Target: ferric uptake regulator family protein, from Rheinheimera: MTKNRKQVMALLQTKNTAMSAYEVIAAMQQEYDVNLHPMAAYRALDFLLQMHCVLHLRTINKFLYIDGQQHCFWQVFICDNCRQIEKYPLPATIARPMLQHTGSAFQTKDLHIELHGLCKNCCDVPHT
Starting design, a 65-residue minibinder: PKEIDIFVKAEQKREGDDVYIYVYAYVTVDDEDKLYEATFYPKEIKDLFEVIMKAIKEVLKKADN

Predicted starting complex, target first:
């Protein structure tokens, strides 16, 4: 794994938040003094996706670190107000019944669920 | 067997005083790059997971044709 790929993974892991490709580029300049070209950023992110080290959060177009050693599916909650993100592994005891009707015709490669709503802090909206 | 990727989006939307949950399920089949879609519009937010399961099952039925 290249130096840039290791650094991008470390940023995503350490910040423990979802980052866009643009945010990754900016953080690489700030944290590592590396001017990462956009195409190199997308190549690093695509590599990490293929290695199951990150999730692409499709509804917000950002990338979130996950433990690449886990073999599970993921549920991700995204607060529509503050963008707080919570990730939860989808247990096999739940996932397998969901996929049972796919039988011999299909083999599920990936299942991922993005949930949008308001977190507890944003549900208790203070008046200004 | 064909490989599939399943993506589900569930979102809360407000329309006036009413709150709605929209569930969108998508299946991609790698051989044909096809996208199948189903949307559910439950009246209440009692069992979001059950609604998600229904959406997945509906989309997989479409993809299995």
């Amino acid at each position: 794994m290249t130096k840039n790929r290791k650094q991008v993974m470390a940023l995503l892991q350490t910040k423990n938040t979802a980052m866009s490709a643009y945010e990754v580029i900016a953080a690489m300049q700030q944290e590592y003094d590396v001017n990462l070209h956009p195409m190199a950023a997308y190549r690093a992110l695509d590599f990490l996706l293929q290695m199951h080290c990150v999730l692409h959060l499709r509804t917000i177009n950002k990338f979130l670190y996950i433990d690449g050693q886990q073999h599970c599916f993921w549920q991700v909650f995204i607060c529509d107000n503050c963008r707080q993100i919570e990730k939860y592994p989808l247990p096999a005891t739940i996932a397998r019944p969901m996929l049972q009707h796919t039988g011999s015709a299909f083999q599920t490669k990936d299942l991922h669920i993005e949930l949008h709503g308001l977190c507890k802090n944003c549900c208790d909206v203070p008046h200004t | 067997p064909k490989e599939i990727d399943i993506f589900v989006k569930a979102e809360q939307k407000r329309e006036g005083d009413d709150v709605y949950i929209y569930v969108y399920a998508y299946v991609t089949v790698d051989d044909e790059d096809k996208l199948y879609e189903a949307t559910f519009y439950p009246k209440e937010i009692k069992d979001l997971f059950e609604v998600i399961m229904k959406a997945i099952k509906e989309v997989l039925k479409k993809a299995d044709n």

No binding has been measured for any design here; the structures and the outcomes are all computed predictions.

### V8T, first strand

Problem: Does V8T make this binder a weaker predicted binder of the target?

Solution: Yes, weaker by prediction. Val8 sits on the binder's first strand, where its backbone hydrogen-bonds with the target's His112 and Glu114 and its side chain rests against the target's Ile113. Thr8 keeps the backbone bonds but loses the Ile113 contact. Threonine is about valine's size but more polar, so it probably suits a greasy neighbor less well. The starting design stays the incumbent.

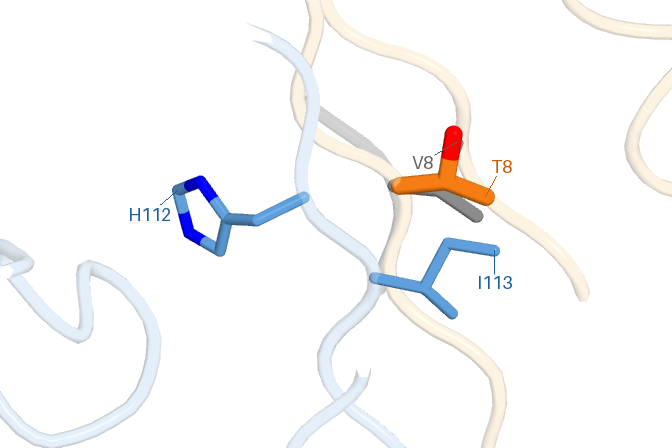
V8T, with the old side chain in gray, the new one in orange and the target's His112 and Ile113 in blue. These views use one predicted model apiece and draw its polar contacts as dashes; only those that persist from model to model count as bonds in the text.

### I4T, E11H and L60T, strand and helix

Problem: Is predicted binding to the target preserved, improved, or reduced when I4T, E11H and L60T are made together?

Solution: Reduced, according to the model. In the incumbent, Ile4 on the first strand lies against the target's Phe106 and Thr108, Glu11 further along touches His116, and Leu60 on the helix covers His101 and Thr102. With all three edits, the model cannot place these residues reliably, so their new contacts are unknown. Two of the edits trade greasy side chains for a smaller, polar one, which may weaken the packing, but the trio cannot be untangled. The incumbent is unchanged.

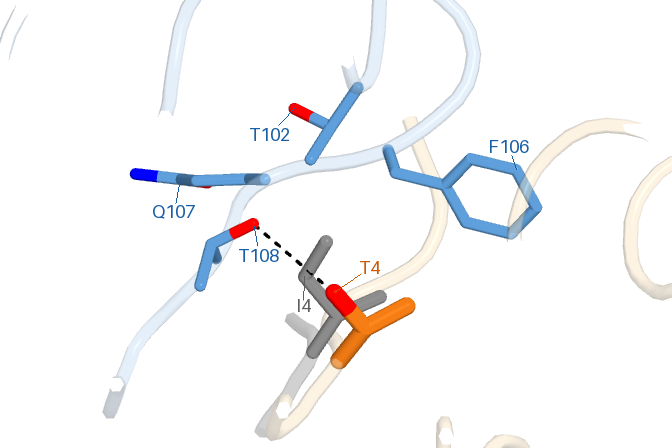
I4T, shown with the target's Thr102, Phe106, Gln107 and Thr108.

### D5N, K9V and E11R, first strand

Problem: Should the combination of D5N, K9V and E11R be avoided?

Solution: No, it boosts predicted binding. Asp5 hydrogen-bonds to the backbone of the target's Asp110, but also holds its negative charge close to that residue's own. Asn5 loses the hydrogen bond, touches Lys109 and Asp110, and carries no charge; easing that repulsion is a likely benefit. Val9 still rests on the target's Thr59, as Lys9 did, and Arg11 still lies against His116, as Glu11 did. Which edit matters most is unresolved. All three carry forward in the new incumbent.

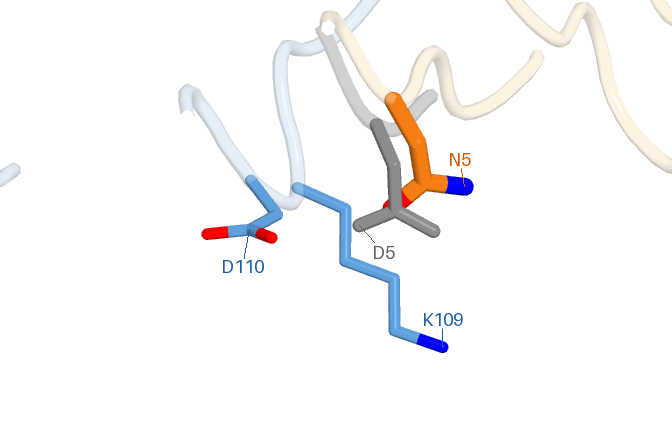
D5N, shown with the target's Lys109 and Asp110.

### F7L, Q12P and M53G, strand and helix

Problem: Do F7L, Q12P and M53G together make this binder a weaker predicted binder of the target?

Solution: No, predicted binding is essentially unchanged. Leu7 touches the same target residues as Phe7 did: Arg58, His112 and Glu114. At the end of the strand, Pro12 gives up Gln12's backbone hydrogen bond with the target's His116 but lies against His116 and Gly117. On the helix, Gly53 has no side chain and hardly reaches Met98, which Met53 covered. The new contacts may offset the lost ones. The incumbent stays.

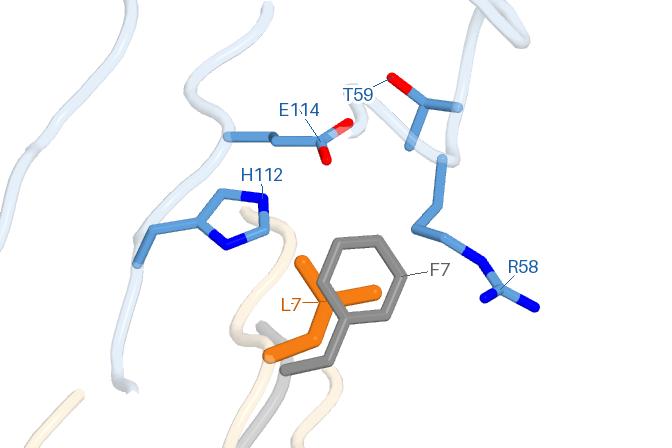
F7L, shown with the target's Arg58, Thr59, His112 and Glu114.

### I4H, first strand

Problem: Is predicted binding to the target preserved, improved, or reduced following I4H?

Solution: Preserved, as far as the model can tell. Ile4 touches the target's Phe106 and Thr108 while its backbone pairs with Gln107 and Lys109. His4 keeps the Phe106 contact and both backbone partners, adds a backbone bond with Asp110, and loses Thr108. Histidine's aromatic ring can still sit against Phe106, which may be why little changes. The edit is not carried forward.

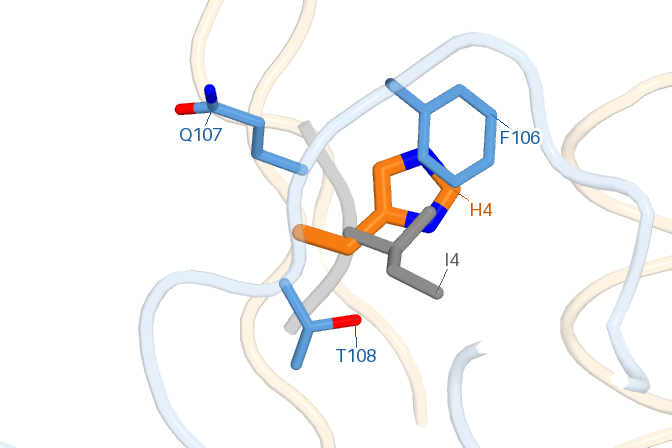
I4H, shown with the target's Phe106, Gln107 and Thr108.

### F49Y, helix

Problem: Should F49Y be avoided?

Solution: No, it improves predicted binding. Phe49, on the binder's helix, lies against the target's Ile94 and Met98. Tyr49 keeps both, reaches Leu90 and Gln75 as well, and hydrogen-bonds to Gln75. Tyrosine is phenylalanine plus a hydroxyl group, so it can stay greasy on its ring while satisfying a polar neighbor, and that is the likely advantage. Nearby, the binder's Met53 also picks up the target's Pro97. This was a single edit, so the gain belongs to it. Tyr49 joins the incumbent.

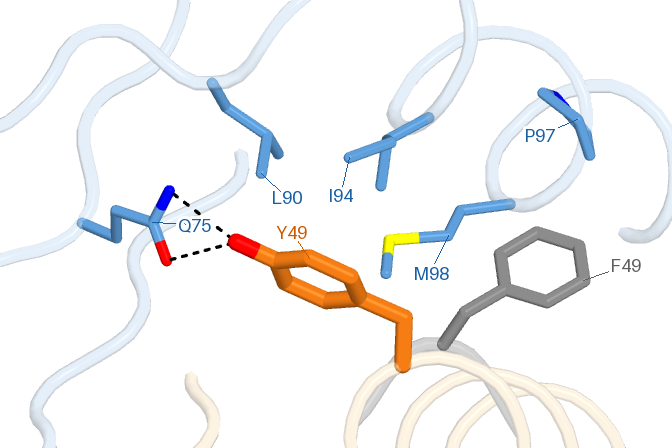
F49Y, shown with the target's Gln75, Leu90, Ile94, Pro97 and Met98.

### P1D, F7L and V9E, loop and strand

Problem: Do P1D, F7L and V9E together make this binder a weaker predicted binder of the target?

Solution: Yes, weaker in the model. Pro1, in the loop before the strand, touches the target's Phe106 and Gln107; Asp1 loses both and only grazes Ser104 and Ala105. Leu7 keeps all of Phe7's contacts, and Glu9 still rests on Thr59. Arg11 even gains a hydrogen bond to His116. The lost contacts of Pro1 may contribute, but the edits were not separated. The incumbent holds.

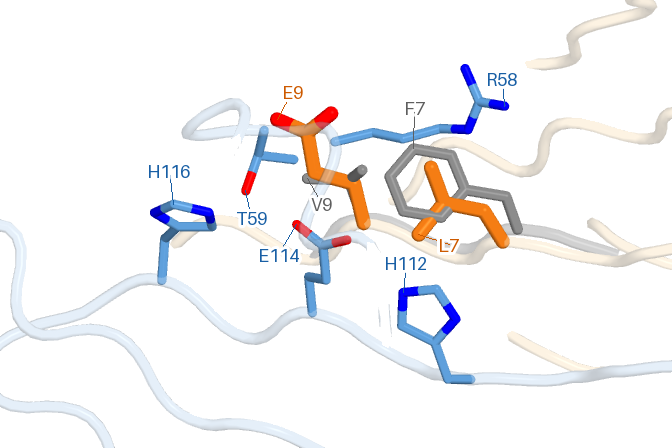
F7L and V9E, shown with the target's Arg58, Thr59, His112, Glu114 and His116.

### E3Q, V9N and D31E, strand and loop

Problem: Is predicted binding to the target preserved, improved, or reduced following E3Q, V9N and D31E?

Solution: Reduced, by prediction. The contacts say little about why. Gln3 grazes the target's Gln107 and Lys109 just as Glu3 did, Asn9 rests on Thr59 as Val9 did, and Glu31, in a loop, keeps Asp31's salt bridge with Lys109. The one listed loss is indirect: Tyr49 no longer packs against Gln75. Asn9 is more polar than valine, which may not suit the spot, though this set cannot show it. The incumbent stands.

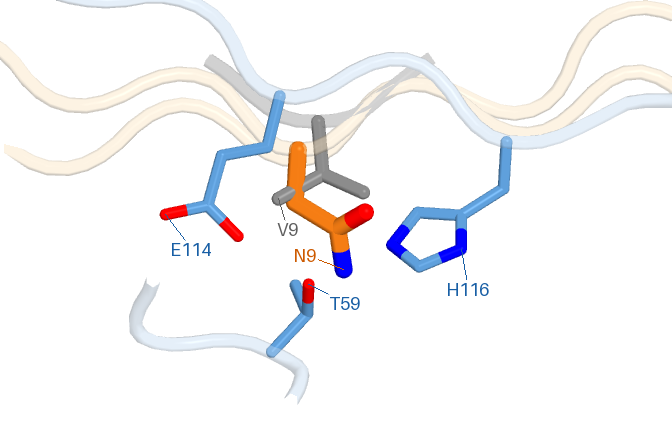
V9N, shown with the target's Thr59, Glu114 and His116.

### F7L, first strand

Problem: Should F7L, now on its own, be avoided?

Solution: Not necessarily; it is predicted to be neutral. Leu7 again meets the target's Arg58, His112 and Glu114, exactly the residues Phe7 touches. Tyr49 loses its packing on Gln75, with no visible cost to the prediction. An aromatic ring seems unnecessary here, provided the side chain is large and greasy. Phe7 remains in the incumbent.

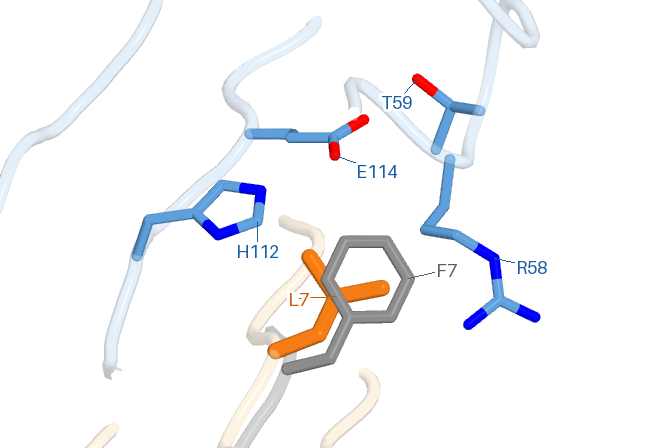
F7L, shown with the target's Arg58, Thr59, His112 and Glu114.

### F7S, first strand

Problem: Does F7S make this binder a weaker predicted binder of the target?

Solution: Yes, weaker by prediction. Ser7 only grazes the target's Arg58 and His112 and loses Glu114 altogether. Arg11 gains a salt bridge with Asp80 and a hydrogen bond to His116, but these do not rescue the design. Serine is small and polar, so it probably leaves uncovered what phenylalanine or leucine would fill. The incumbent keeps Phe7.

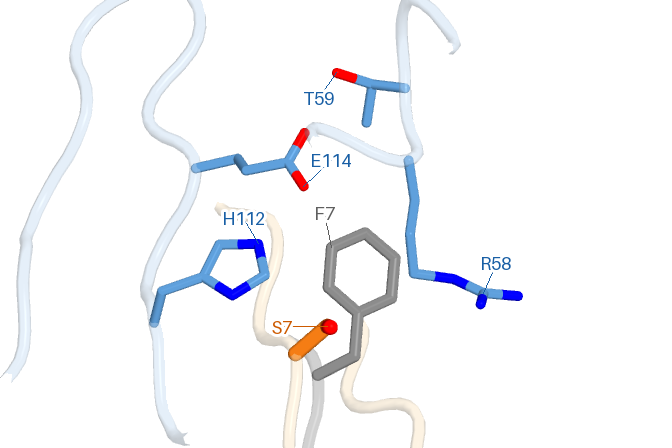
F7S, shown with the target's Arg58, Thr59, His112 and Glu114.

### K2T, R11L and R14K, first strand

Problem: Is predicted binding to the target preserved, improved, or reduced following K2T, R11L and R14K?

Solution: Reduced in the model. Thr2 keeps everything Lys2 had: backbone hydrogen bonds with the target's Ala105 and Gln107, and contact with Phe106. Leu11 still lies against His116. Lys14 loses only Arg14's slight touch on Leu118. The contacts therefore leave the drop largely unexplained. All three edits remove or change a basic side chain, but none can be singled out. The incumbent is retained.

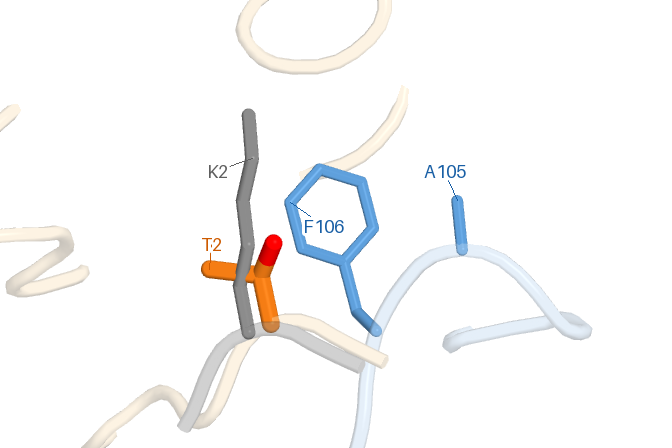
K2T, shown with the target's Ala105 and Phe106.

### L60A, helix

Problem: Should L60A be avoided?

Solution: Yes, predicted binding drops. In the incumbent, Leu60 on the helix covers the target's Thr102 and Phe106. Ala60 still touches Thr102 but no longer reaches Phe106. Alanine is greasy too, so the likely shortfall is size. As the only edit, it accounts for the decline. Leu60 stays.

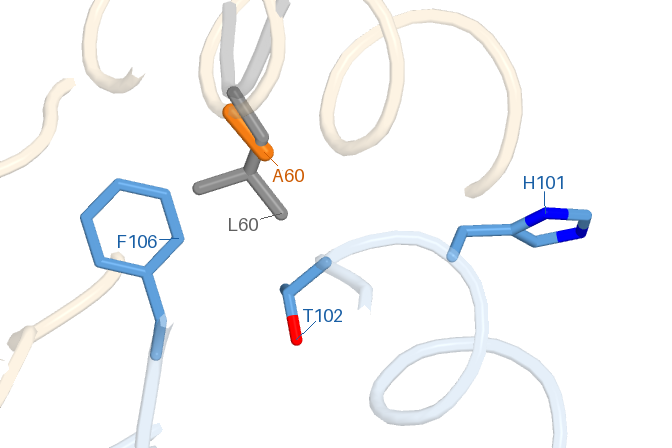
L60A, shown with the target's His101, Thr102 and Phe106.

### E3P, first strand

Problem: Does E3P make this binder a weaker predicted binder of the target?

Solution: No, predicted binding is about the same. Glu3 only grazes the target's Gln107 and Lys109, and Pro3 grazes Gln107 alone. On the helix, Lys57 loses its contact with His101. A residue that contributes so little contact probably has little to lose. The incumbent keeps Glu3.

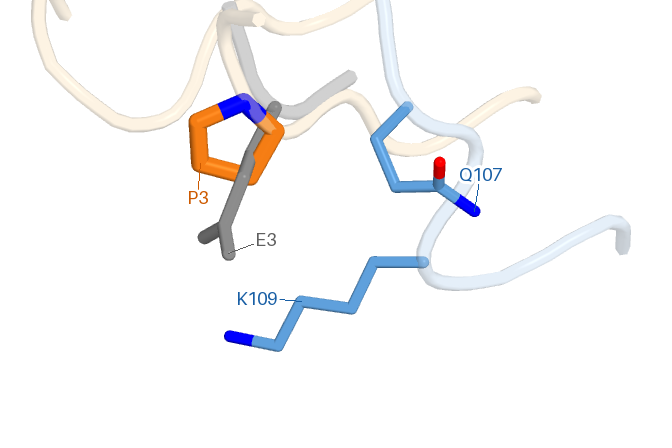
E3P, shown with the target's Gln107 and Lys109.

### A10V, K54Y and D64A, strand and helix

Problem: Is predicted binding to the target preserved, improved, or reduced following A10V, K54Y and D64A?

Solution: Improved, the model suggests. Val10 keeps Ala10's backbone bonds with the target's Glu114 and His116 and adds a contact with Leu115, where its larger greasy side chain plausibly helps. Tyr54, like Lys54, has no steady contact with the target, and Ala64 still touches Phe106, as Asp64 did. Elsewhere, Leu48 reaches Leu115, Asn5 regains Asp110 and Asp30 forms a salt bridge with Lys109, while Val8 loses Ile113. Credit stays shared, and all three edits enter the incumbent.

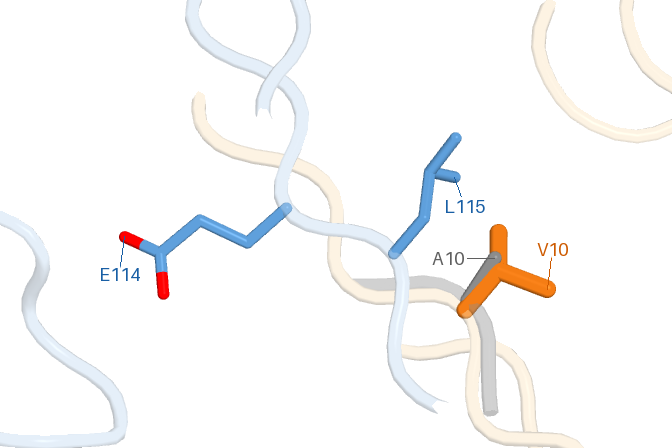
A10V, shown with the target's Glu114 and Leu115.

### V8R, R11K and I52V, strand and helix

Problem: Should V8R, R11K and I52V be avoided as a set?

Solution: Yes, predicted binding drops sharply. Val8 pairs through its backbone with the target's His112 and Glu114, Arg11 rests on His116, and Ile52 on the helix covers Met98 and Ile113. After the edits, the model places none of the three with confidence, so no new contacts can be read. V8R puts a long, charged side chain where a small greasy one sat, a plausible source of trouble, though not an isolated one. The incumbent is unchanged.

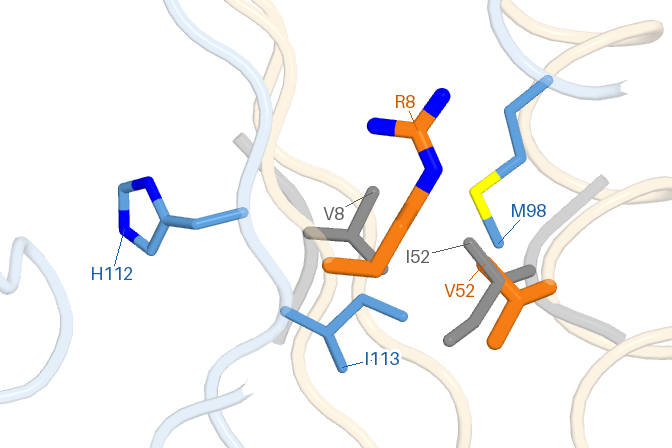
V8R and I52V, shown with the target's Met98, His112 and Ile113.

### P1R, Q12P and M53G, both ends of the strand and the helix

Problem: Do P1R, Q12P and M53G together make this binder a weaker predicted binder of the target?

Solution: No, predicted binding is roughly unchanged. Arg1 keeps Pro1's contacts with the target's Phe106 and Gln107 and adds Ala105. Pro12 swaps a backbone bond with His116 for side-chain contact, and Gly53 loses Pro97 and nearly all of Met98. Elsewhere, Asp33 gains a salt bridge with Arg58 while Asp30 loses its own with Lys109. Gains and losses may simply balance. None of the edits is kept.

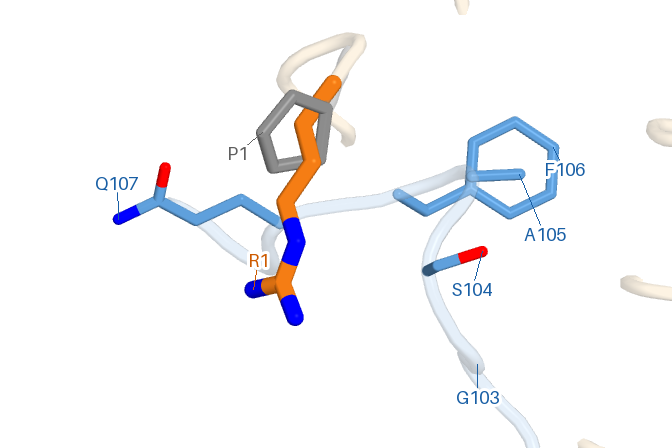
P1R, shown with the target's Gly103, Ser104, Ala105, Phe106 and Gln107.

### Q12P, end of the first strand

Problem: Is predicted binding to the target preserved, improved, or reduced following Q12P alone?

Solution: Preserved, in the model's view. Pro12 cannot offer the backbone N-H that most residues have, and Gln12's backbone hydrogen bond with the target's His116 disappears. In return, Pro12 lies against His116 and Gly117, which may compensate. Val8 regains Ile113, while Asn5, Asp30 and Leu48 lose their contacts with Asp110, Lys109 and Leu115. The incumbent keeps Gln12.

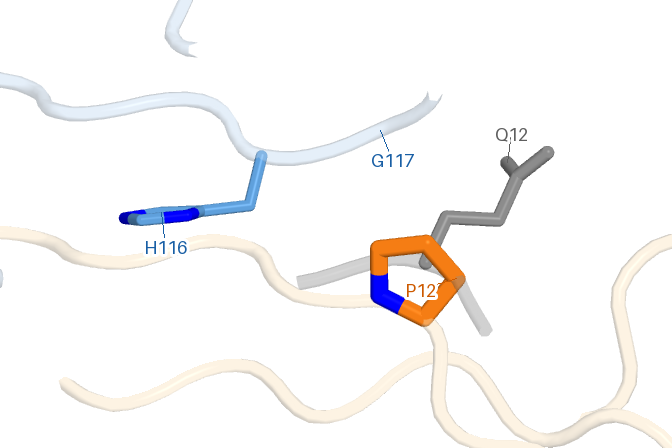
Q12P, shown with the target's His116 and Gly117.

### I6F, Y49K and I52F, strand and helix

Problem: Should I6F, Y49K and I52F be avoided as a set?

Solution: Yes, predicted binding falls sharply. Phe6 keeps Ile6's contacts with the target's Thr108 and Leu111 and its backbone bonds with Asp110 and His112. Phe52 still covers Met98 and Ile113. Lys49, however, retains only Met98, losing Leu90, Ile94 and Gln75 along with the hydrogen bond. Replacing an aromatic ring with a charged chain in a greasy patch is a likely contributor, though the larger Phe6 and Phe52 could matter too. The incumbent stands.

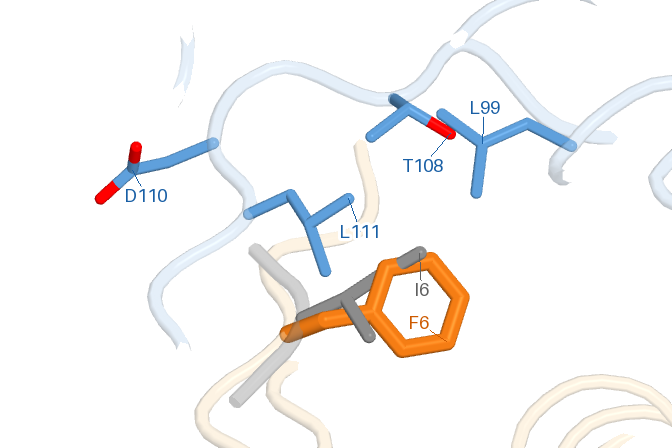
I6F, shown with the target's Leu99, Thr108, Asp110 and Leu111.

### The best design

The overall best is the incumbent carrying D5N, K9V, E11R, F49Y, A10V, K54Y and D64A. It is predicted to bind far better than the starting design.

Final design: PKEINIFVVVRQKREGDDVYIYVYAYVTVDDEDKLYEATFYPKEIKDLYEVIMYAIKEVLKKAAN

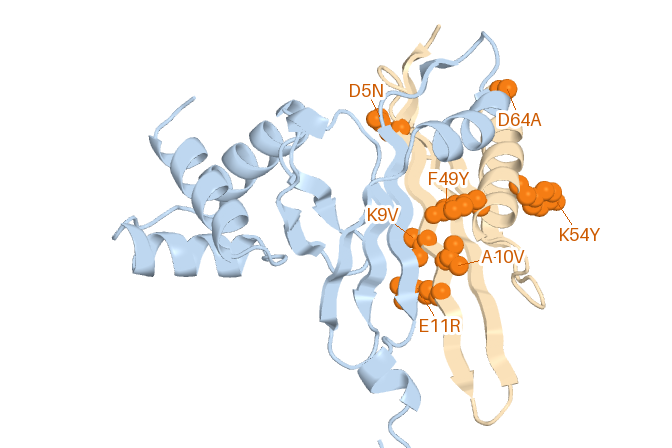
The whole final complex, with the target in pale blue, the binder in pale orange and the side chains that differ from the start as orange spheres.

### What this target wants from a binder

The predictions favor a binder strand that pairs with the target's edge from Ala105 to His116, backed by a helix with greasy side chains.

On the strand, position 7 wants bulk: phenylalanine and leucine score alike, while serine loses ground. Position 8 favors valine; threonine alone weakens the prediction, and arginine appears in a set that fails badly. Valine at 9 and 10 and arginine at 11 all arrived in improving sets, so their individual worth is unproven. Asparagine at 5 came the same way, and avoiding a negative charge beside the target's Asp110 makes sense. Position 4 tolerates histidine, and positions 3 and 12 tolerate proline.

On the helix, position 49 is the clearest lesson: tyrosine suits a pocket that is greasy but has the target's Gln75 within reach. Position 60 needs leucine's size rather than alanine's. Isoleucine at 52 is the safe choice, since valine and phenylalanine appear only in sets that fall sharply. Position 53 looks forgiving, as glycine appears there in two neutral sets.

What to avoid, on these predictions, is shrinking the large greasy contacts at 7 and 60, or putting polar or charged side chains at 8. Lysine at 49 also looks risky, though it was never tried alone.